Side-chain replacements in a minibinder against staphylococcal superantigen-like 10

An exposed leucine on a beta strand marks the binding site on staphylococcal superantigen-like 10, a protein from Staphylococcus aureus. With a tyrosine, a valine and a phenylalanine, it forms a nonpolar patch bordered by lysine-rich loops. The 76-residue minibinder covers this patch mainly with its second helix and the start of its third. All structures and outcomes described here are computed predictions, and none has been tested by experiment.

Target sequence: KQNQKSVNKHDKEALYRYYTGKTMEMKNISALKHGKNNLRFKFRGIKIQVLLPGNDKSKFQQRSYEGLDVFFVQEKRDKHDIFYTVGGVIQNNKTSGVVSAPILNISKEKGEDAFVKGYPYYIKKEKITLKELDYKLRKHLIEKYGLYKTISKDGRVKISLKDGSFYNLDLRSKLKFKYMGEVIESKQIKDIEVNLK

Starting binder sequence: SFEETIDRFLESYLPEYERAARERGEPPDYANMSEEELYDIGMDAFAEWLQEDDDADFDVLDRFYKQFLKHVKKRM

Computed backbone of the complex, before any changes:
């Protein structure tokens, strides 16, 4: 028995809107722990709350933090004018010029406009959350190749690490919230494979 | 229904939350909590729900919180 109701939750138009929405890259943020699973801070006069998924909960048990980098994707503005995001937090990250440049291999195997492309994907952070990498990869695919417009959502992304492990991203749905706190050492990324339909 | 999914989560979540709080010597006193305190507890529950249910979505925060308040009222 297959669950068919969740397909409409991740339709092509909703995915396009999510992955082309407003983002902010906030650096050197001071935040307070708010409740068990949240961080809160102000940025440019607005109140921001970060829901801490998965492994972030165990990492963020102190009352306050400094030196946070936050990749903000707006999930909700609530009735108290608090702007919510999920994960995307890294402590004491360093940014410089290009830190790693794994090869991004993109293929579309069927149709009149089938193609294969390969080029370096430049990452300028020593650490990057899976949230940020997923978001920026999909935005790149939308802008350059028409993902969620002329190209089907039925594609996949595989991010391979040098230790043999990997992450699979199913382009039919948003990255699940529980993975939005995953942190990757940028130099450990071996390559990124994208299969579009 | 979607609310039934939320209800099932809260029926499991709240007793465990209360048990853990009681073990710390801090049983929750919902009737004397401010709206902000209740909202904070609700947001903690929502964060757990988002991680445990593949169909949970941030777009339903207001609906989740409405159900949360109903469950808390029953437990006063």
């Amino acid at each position: 028995k297959q669950n068919q109701k969740s397909v409409n939750k991740h339709d092509k138009e909703a995915l396009y809107r999510y992955y082309t929405g407003k983002t902010m890259e906030m650096k050197n943020i001071s935040a307070l722990k708010h409740g068990k699973n949240n961080l809160r801070f102000k940025f440019r006069g607005i109140k921001i709350q970060v829901l801490l998924p998965g492994n972030d909960k165990s990492k963020f048990q102190q009352r306050s933090y400094e030196g946070l980098d936050v990749f903000f994707v707006q999930e909700k503005r609530d009735k108290h004018d608090i702007f919510y995001t999920v994960g995307g937090v890294i402590q004491n990250n360093k940014t410089s010029g290009v830190v790693s440049a794994p090869i991004l291999n993109i293929s579309k195997e069927k149709g009149e406009d089938a193609f294969v492309k390969g080029y370096p994907y430049y990452i300028k952070k020593e650490k990057i959350t899976l949230k940020e990498l997923d978001y920026k990869l999909r935005k790149h695919l939308i802008e350059k190749y028409g993902l969620y417009k002329t190209i089907s959502k039925d594609g996949r992304v595989k991010i391979s690490l040098k230790d043999g492990s990997f992450y699979n991203l199913d382009l039919r749905s948003k990255l699940k919230f529980k993975y939005m706190g995953e942190v990757i050492e940028s130099k450990q990324i071996k390559d990124i494979e994208v299969n579009l339909k | 229904s979607f609310e039934e999914t939320i209800d099932r989560f809260l029926e499991s979540y709240l007793p465990e939350y209360e048990r853990a709080a009681r073990e710390r010597g801090e049983p929750p006193d919902y009737a004397n909590m401010s709206e902000e305190e209740l909202y904070d507890i609700g947001m903690d529950a929502f964060a757990e729900w988002l991680q445990e249910d593949d169909d949970a979505d941030f777009d339903v925060l207001d609906r989740f919180y409405k159900q949360f308040l109903k469950h808390v009222k029953k437990r006063m």

Each trial makes one or more replacements in the running best, initially the starting binder, and is compared with it.

Trial 1. D44Q: a far worse predicted binder. Binder Asp44, in helix 2, lies against target Gly35 and Lys36 and hydrogen-bonds to Asn38 and the backbone of Lys36 and Asn37. With glutamine, no reliable pose emerges. The longer side chain probably cannot fit this closely spaced set of partners.

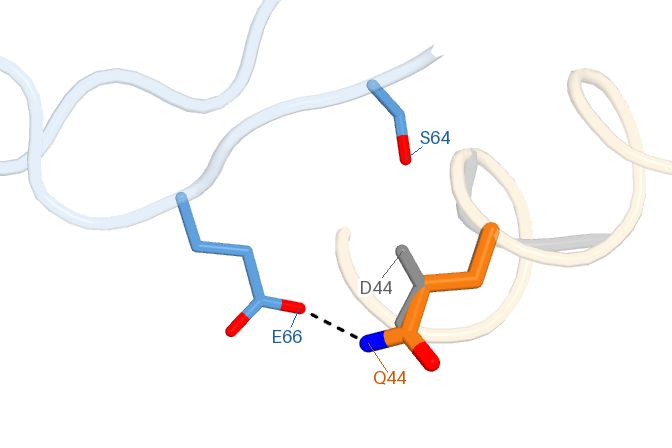
D44Q, with the old binder laid onto the new pose, showing the old side chain in gray, the new one in orange, and target Ser64 and Glu66 in blue. Each close-up shows one of several predicted models, with close polar atoms joined by dashes; the text follows the consensus of the predictions, so the two can differ.

Trial 2. For this binder, D44N is predicted to be binding-neutral. Asparagine keeps the hydrogen bonds to target Asn38 and the backbone of Lys36 and Asn37. Set beside the glutamine result, this suggests that length matters more than charge here. The binder retains Asp44.

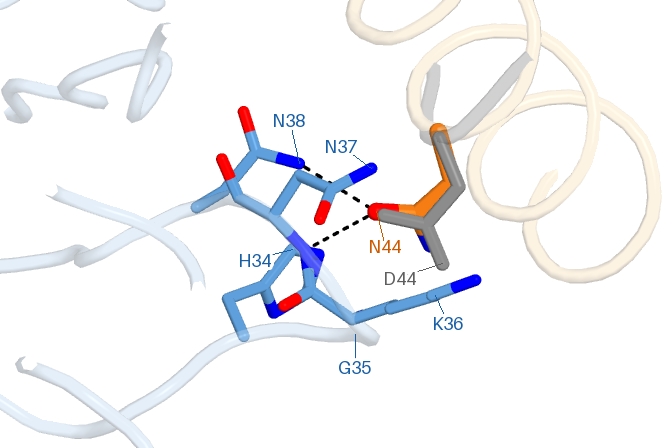
D44N beside target His34, Gly35, Lys36, Asn37 and Asn38.

Trial 3. It seems that N32G/A47T/F58A, when placed in the running best, is inconsequential for predicted binding. Binder Thr47 adds a hydrogen bond to target Asn38. In helix 3, alanine at 58 keeps target Glu75 but gives up the phenylalanine's contacts with Leu51, Lys76, Tyr84 and Val86. Binder loop position 32 has no steady contact in either form. A gain and a loss may cancel, and the set is not kept.

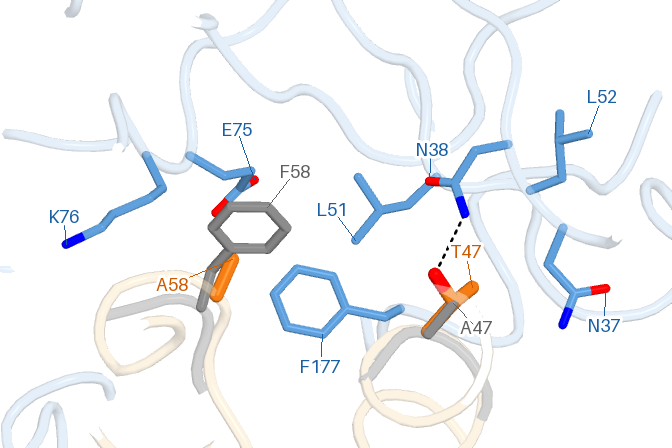
F58A and A47T with target Asn37, Asn38, Leu51, Glu75 and Lys76.

Trial 4. F46L/E48H/F58W: a worse predicted binder. Beforehand, binder Phe46 and Phe58 both touch target Leu51, while binder Glu48 hydrogen-bonds to target Asn37 and forms a salt bridge with Lys57. The variant cannot be placed with confidence. Loss of the acid or crowding by tryptophan could be responsible.

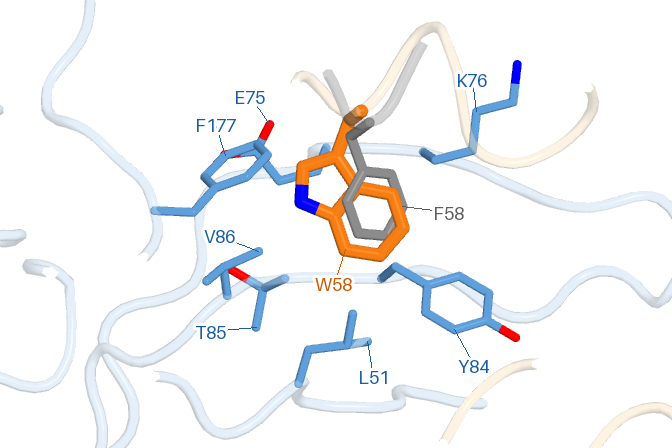
F58W among target Leu51, Glu75, Lys76, Tyr84, Val86 and Phe177.

Trial 5. For this binder, Y39V/Q51A/A56D is computed to be binding-neutral. Binder Val39 trades the tyrosine's hydrogen bonds to target Asp78 and Tyr84 for packing against Lys79 and Tyr84. Binder Ala51 loses the glutamine's bonds to the backbone of target Leu52 and Gly54, while Asp56, in a binder loop, gains one to the backbone of target Phe177. The pose shifts, perhaps compensating for the losses, and the running best stands.

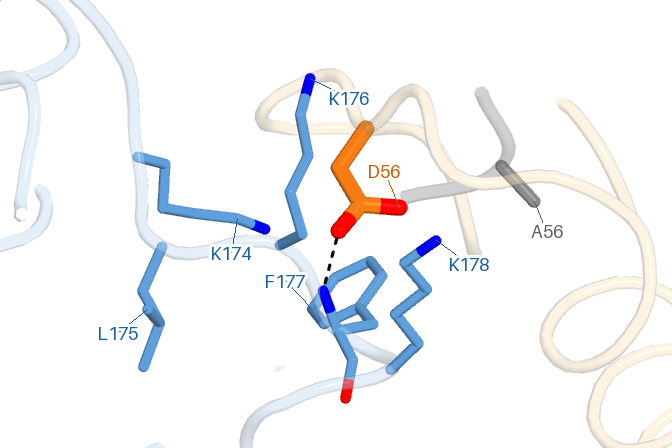
A56D near target Lys176, Phe177 and Lys178, with the old binder laid onto the new pose.

Trial 6. It seems that L61Q, when placed in the running best, is strongly unfavorable to predicted binding. Binder Leu61, in helix 3, rests against target Lys76, whereas the glutamine variant has no dependable pose. That contact hardly explains so large an effect. A polar side chain here may disturb the packing of the binder's own helices.

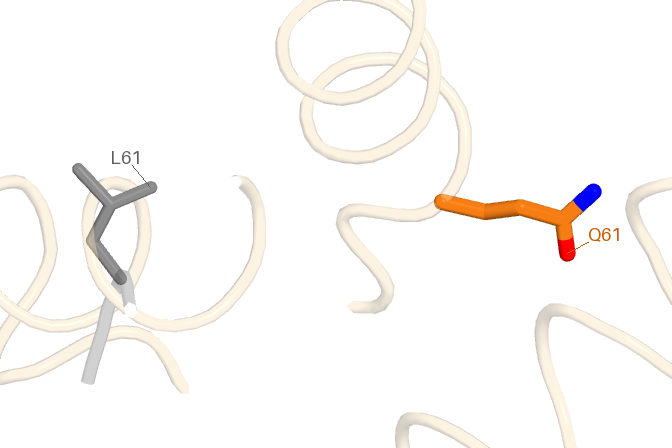
L61Q, with the old binder laid onto the new pose and no target residue close enough to draw.

Trial 7. G42A: a better predicted binder. Neither residue at this helix 2 position touches the target steadily, so contacts do not explain the gain. Alanine favors a helix more than glycine does and may steady the segment that carries most of the interface. G42A is carried forward.

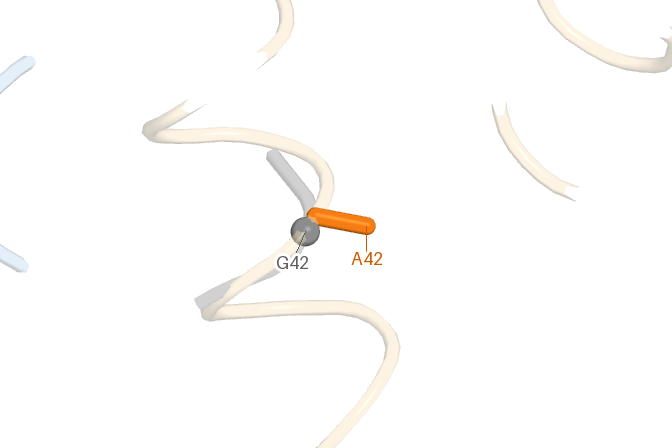
G42A, with no target residue close enough to draw.

Trial 8. For this binder, L50A is predicted to be binding-neutral. Alanine at this helix 2 position still reaches target Phe177, so the extra bulk of leucine appears dispensable. Elsewhere, binder Glu48 gains a salt bridge with target Lys36, and binder Ala47 loses touch with target Leu51. The running best keeps Leu50.

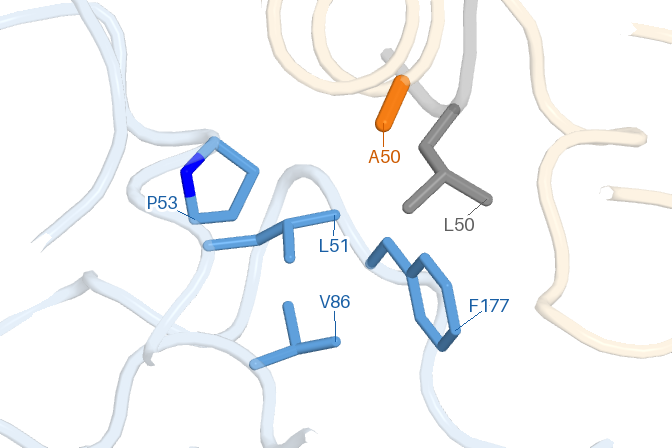
L50A with target Leu51, Pro53, Val86 and Phe177.

Trial 9. It seems that E48W/Q51M/D57A, when placed in the running best, is unfavorable to modelled binding. The salt bridges from binder Glu48 to target Lys57 and from binder Asp57 to target Lys174 disappear, as does the bond from binder Gln51 to the target's Gly54 backbone. The binder adopts a different pose, with Trp48 and Met51 against target Lys9. Together, the polar groups probably help specify where it sits.

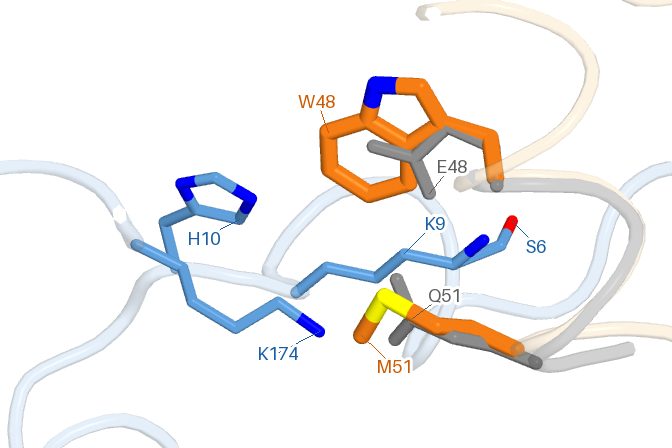
Q51M and E48W near target Ser6, Lys9, His10 and Lys174, with the old binder laid onto the new pose.

Trial 10. A47T/D53N/F58L: a far better predicted binder. Binder Thr47 keeps the alanine's packing against target Asn37 and Leu51 and adds a hydrogen bond to Asn38. Binder Leu58 releases target Lys76 and Phe177 but still covers Leu51, Glu75, Tyr84 and Val86. Binder loop position 53 makes no steady contact. A47T also belonged to the neutral set in trial 3, so it may pay off only while position 58 covers the patch, although no replacement is isolated. All three are carried forward.

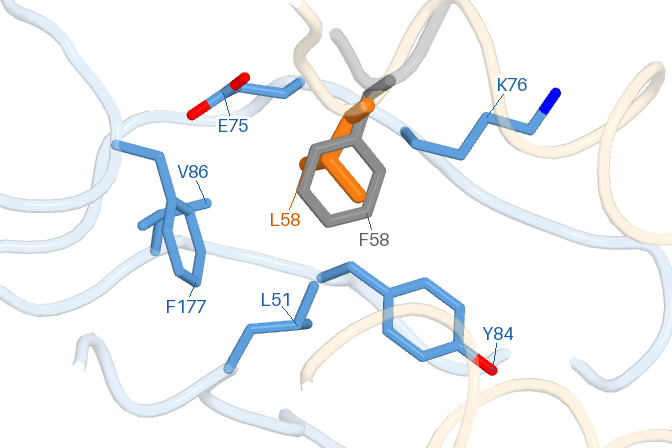
F58L with target Leu51, Glu75, Lys76, Tyr84, Val86 and Phe177.

Trial 11. For this binder, D40E/T47Q/Q51S greatly hinders predicted binding. In the running best, binder Asp40 pairs with target Arg40, binder Thr47 bonds to target Asn38, and binder Gln51 bonds to the backbone of target Leu52 and Gly54. The variant yields no trustworthy pose. Glutamine may be too long for position 47, but all three replacements alter reach and any could contribute.

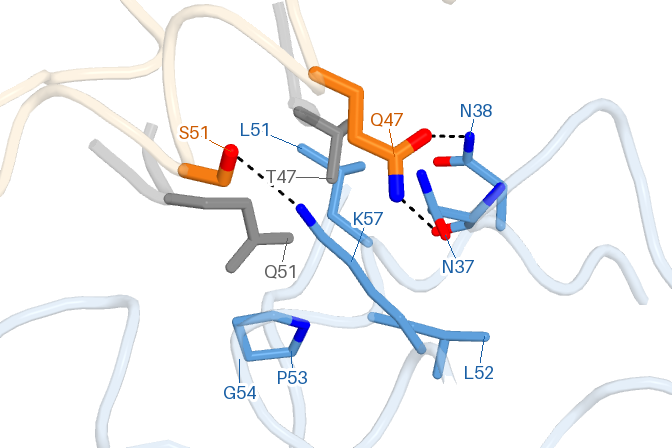
T47Q and Q51S with target Asn37, Asn38, Leu51, Leu52, Pro53 and Gly54.

Trial 12. It seems that M43I/E48D/L61A, when placed in the running best, is favorable to predicted binding. Binder Ile43 touches target Leu51 and Tyr84 as methionine did, and binder Asp48 keeps the salt bridges to target Lys36 and Lys57 and the hydrogen bond to Asn37. Less flexible side chains may make the same contacts at lower cost, though the credit cannot be divided. Binder Ala61 no longer meets target Lys76, suggesting that polarity, more than a lost contact, was the difficulty in trial 6. All three are carried forward.

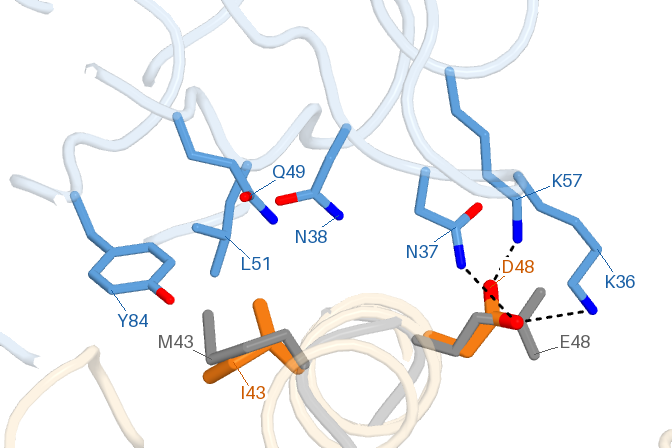
M43I and E48D with target Lys36, Asn37, Leu51, Lys57 and Tyr84.

Trial 13. E35T/Y39R/D62H: a far worse predicted binder. Binder Thr35 loses the glutamate's salt bridge to target Lys79. Binder Arg39 gives up packing against target Tyr84 and pairs with Asp78, but also brings a positive charge close to Lys79. Binder position 62 has no steady contact before or after. The shift toward positive charge plausibly suits this lysine-bearing loop poorly.

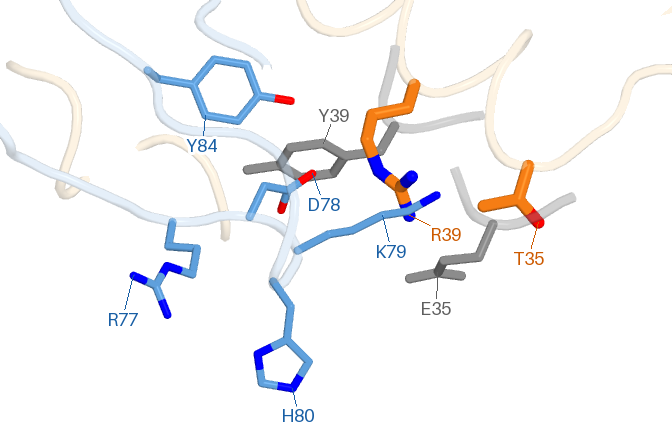
Y39R and E35T with target Arg77, Asp78, Lys79, His80 and Tyr84.

Trial 14. For this binder, E23R/D48E/Q51N is expected to be binding-neutral. Binder Glu48 keeps target Lys36 and Asn37 but loses Lys57. Binder Asn51 still touches target Pro53 and Phe177 and bonds to the Gly54 backbone, though no longer to Leu52. Position 23, in binder helix 1, does not engage the target. The remaining contacts apparently suffice, and the running best is unchanged.

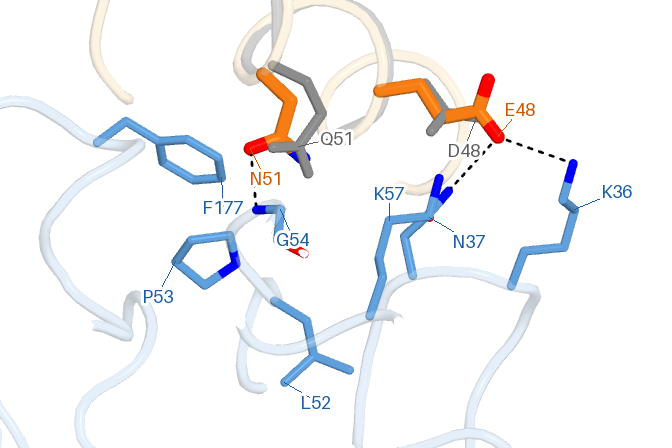
Q51N and D48E with target Lys36, Asn37, Pro53, Gly54, Lys57 and Phe177.

Trial 15. It seems that T47F, when placed in the running best, is strongly unfavorable to computed binding. The ring reaches target Leu51, Leu52, Pro53 and Val86, but the threonine's contacts with Asn37 and Asn38 vanish. Binder Tyr39 and Asp40 also lose target Tyr84 and His34, respectively. The bulky ring probably unseats helix 2, outweighing its extra nonpolar contact.

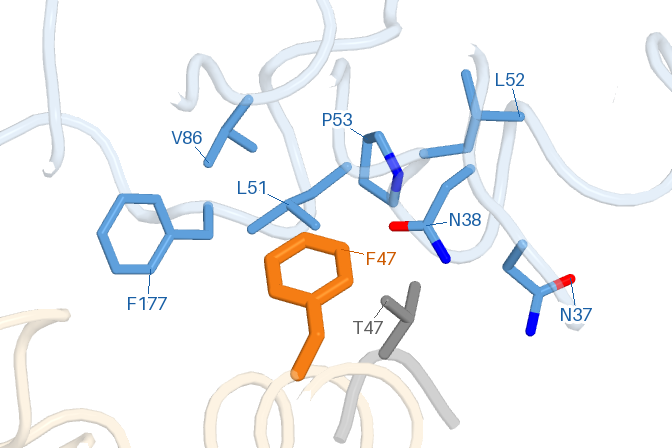
T47F among target Asn37, Asn38, Leu51, Leu52, Pro53 and Val86.

Trial 16. Y39I/Q51L/L58N: a far worse predicted binder. No convincing pose remains. Leucine at binder position 51 cannot supply the glutamine's hydrogen bonds to the target backbone, and asparagine at 58 puts a polar group where leucine covered target Leu51, Tyr84 and Val86. Isoleucine at binder position 39 also removes the ring that met target Tyr84. The damage may be shared among these replacements.

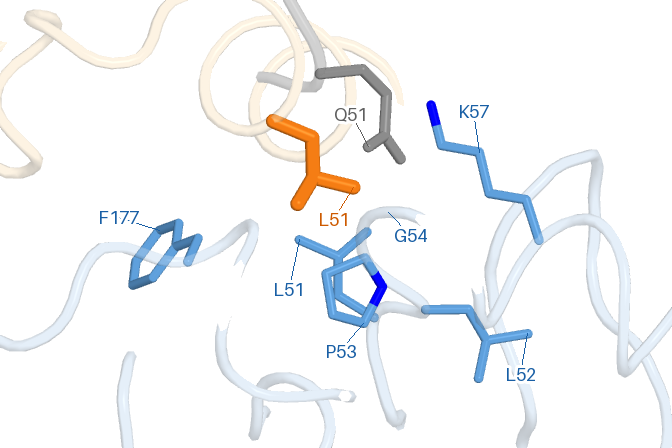
Q51L with target Leu52, Pro53, Gly54, Lys57 and Phe177.

Trial 17. For this binder, N32S/T47V/Q51E is predicted to be binding-neutral. Binder Val47 lacks the bond to target Asn38 but sits against Asn37, Leu51 and Phe177, suggesting that size matters more here than the hydroxyl. Binder Glu51 keeps the bond to target Gly54, loses that to Leu52 and gains a salt bridge with Lys57. Binder position 32 again has no steady contact. The set is not kept.

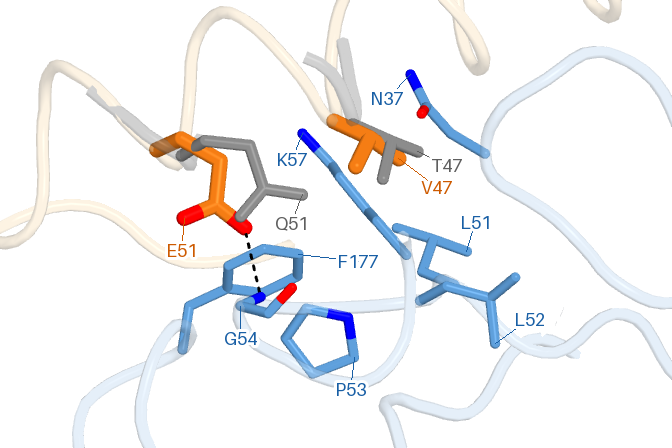
Q51E and T47V with target Asn37, Leu51, Gly54, Lys57 and Phe177.

Trial 18. It seems that E36Q, when placed in the running best, is inconsequential for predicted binding. Glutamine, early in helix 2, stays against target His80 but loses the salt bridge with target Lys47. That peripheral ion pair probably contributes little. The binder retains Glu36.

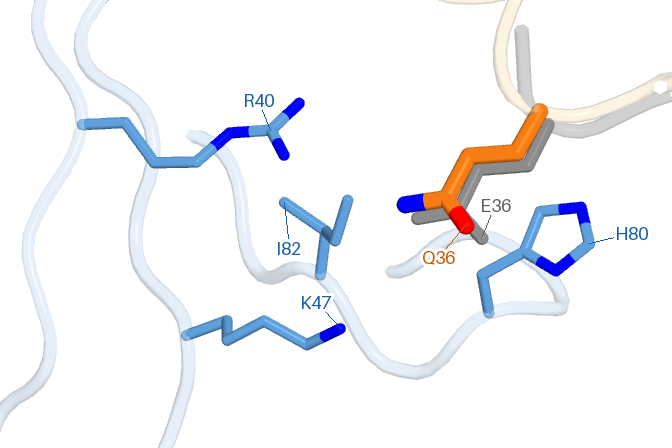
E36Q with target Arg40, Lys47, His80 and Ile82.

Trial 19. L50W: a worse predicted binder. Leucine touches only target Phe177, whereas tryptophan also reaches Leu51 and Val86. However, binder Thr47 loses target Asn38 and Leu51, and binder Ile43 loses target Tyr84. The large ring appears to win its contacts by displacing its neighbors.

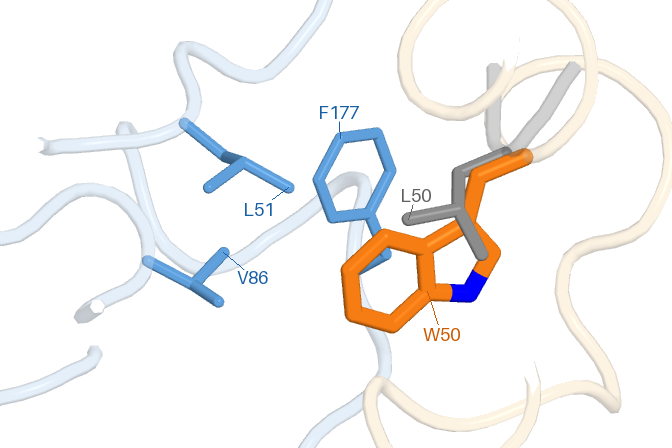
L50W with target Leu51, Val86 and Phe177.

The best design overall comes from trial 12 and carries G42A/M43I/A47T/E48D/D53N/F58L/L61A. Its interface is modelled with confidence, and its predicted binding is far better than that of the starting binder.

Final binder sequence: SFEETIDRFLESYLPEYERAARERGEPPDYANMSEEELYDIAIDAFTDWLQENDDADLDVADRFYKQFLKHVKKRM

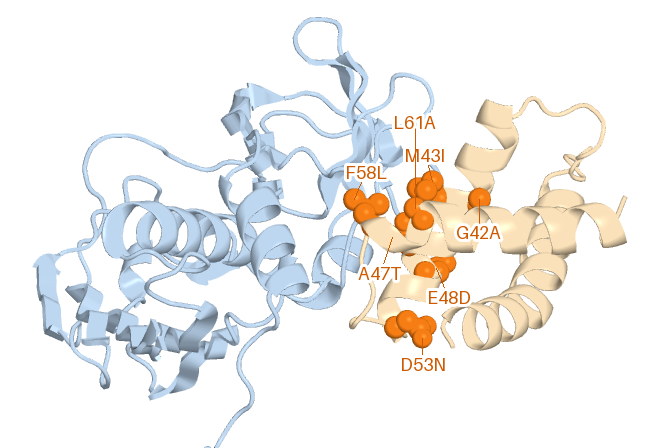
The final complex, with the target in pale blue, the binder in pale orange and the side chains that differ from the start as orange spheres.

The predictions favor a binder that covers target Leu51, Tyr84, Val86 and Phe177 without crowding them. Binder Tyr39, Ile43, Phe46, Leu50 and Leu58 provide this largely nonpolar cover, around a compact residue at 47, with threonine in the best design and valine tolerated. Polar contacts appear to set the pose. Binder position 44 needs a short aspartate or asparagine for the target's Lys36 and Asn37 backbone, 48 suits an acid between target Lys36 and Lys57, and 51 suits a polar side chain that reaches the target's Gly54 backbone, although alanine is tolerated there alongside other replacements. Away from the target, alanine is favored over glycine at binder position 42.

The predictions argue against glutamine at binder positions 44 and 61 and against large aromatic rings at 47 and 50. With less certainty, because the replacements came in sets, they also disfavor a polar residue at 58, nonpolar residues at both 48 and 51, and added positive charge near target Lys79.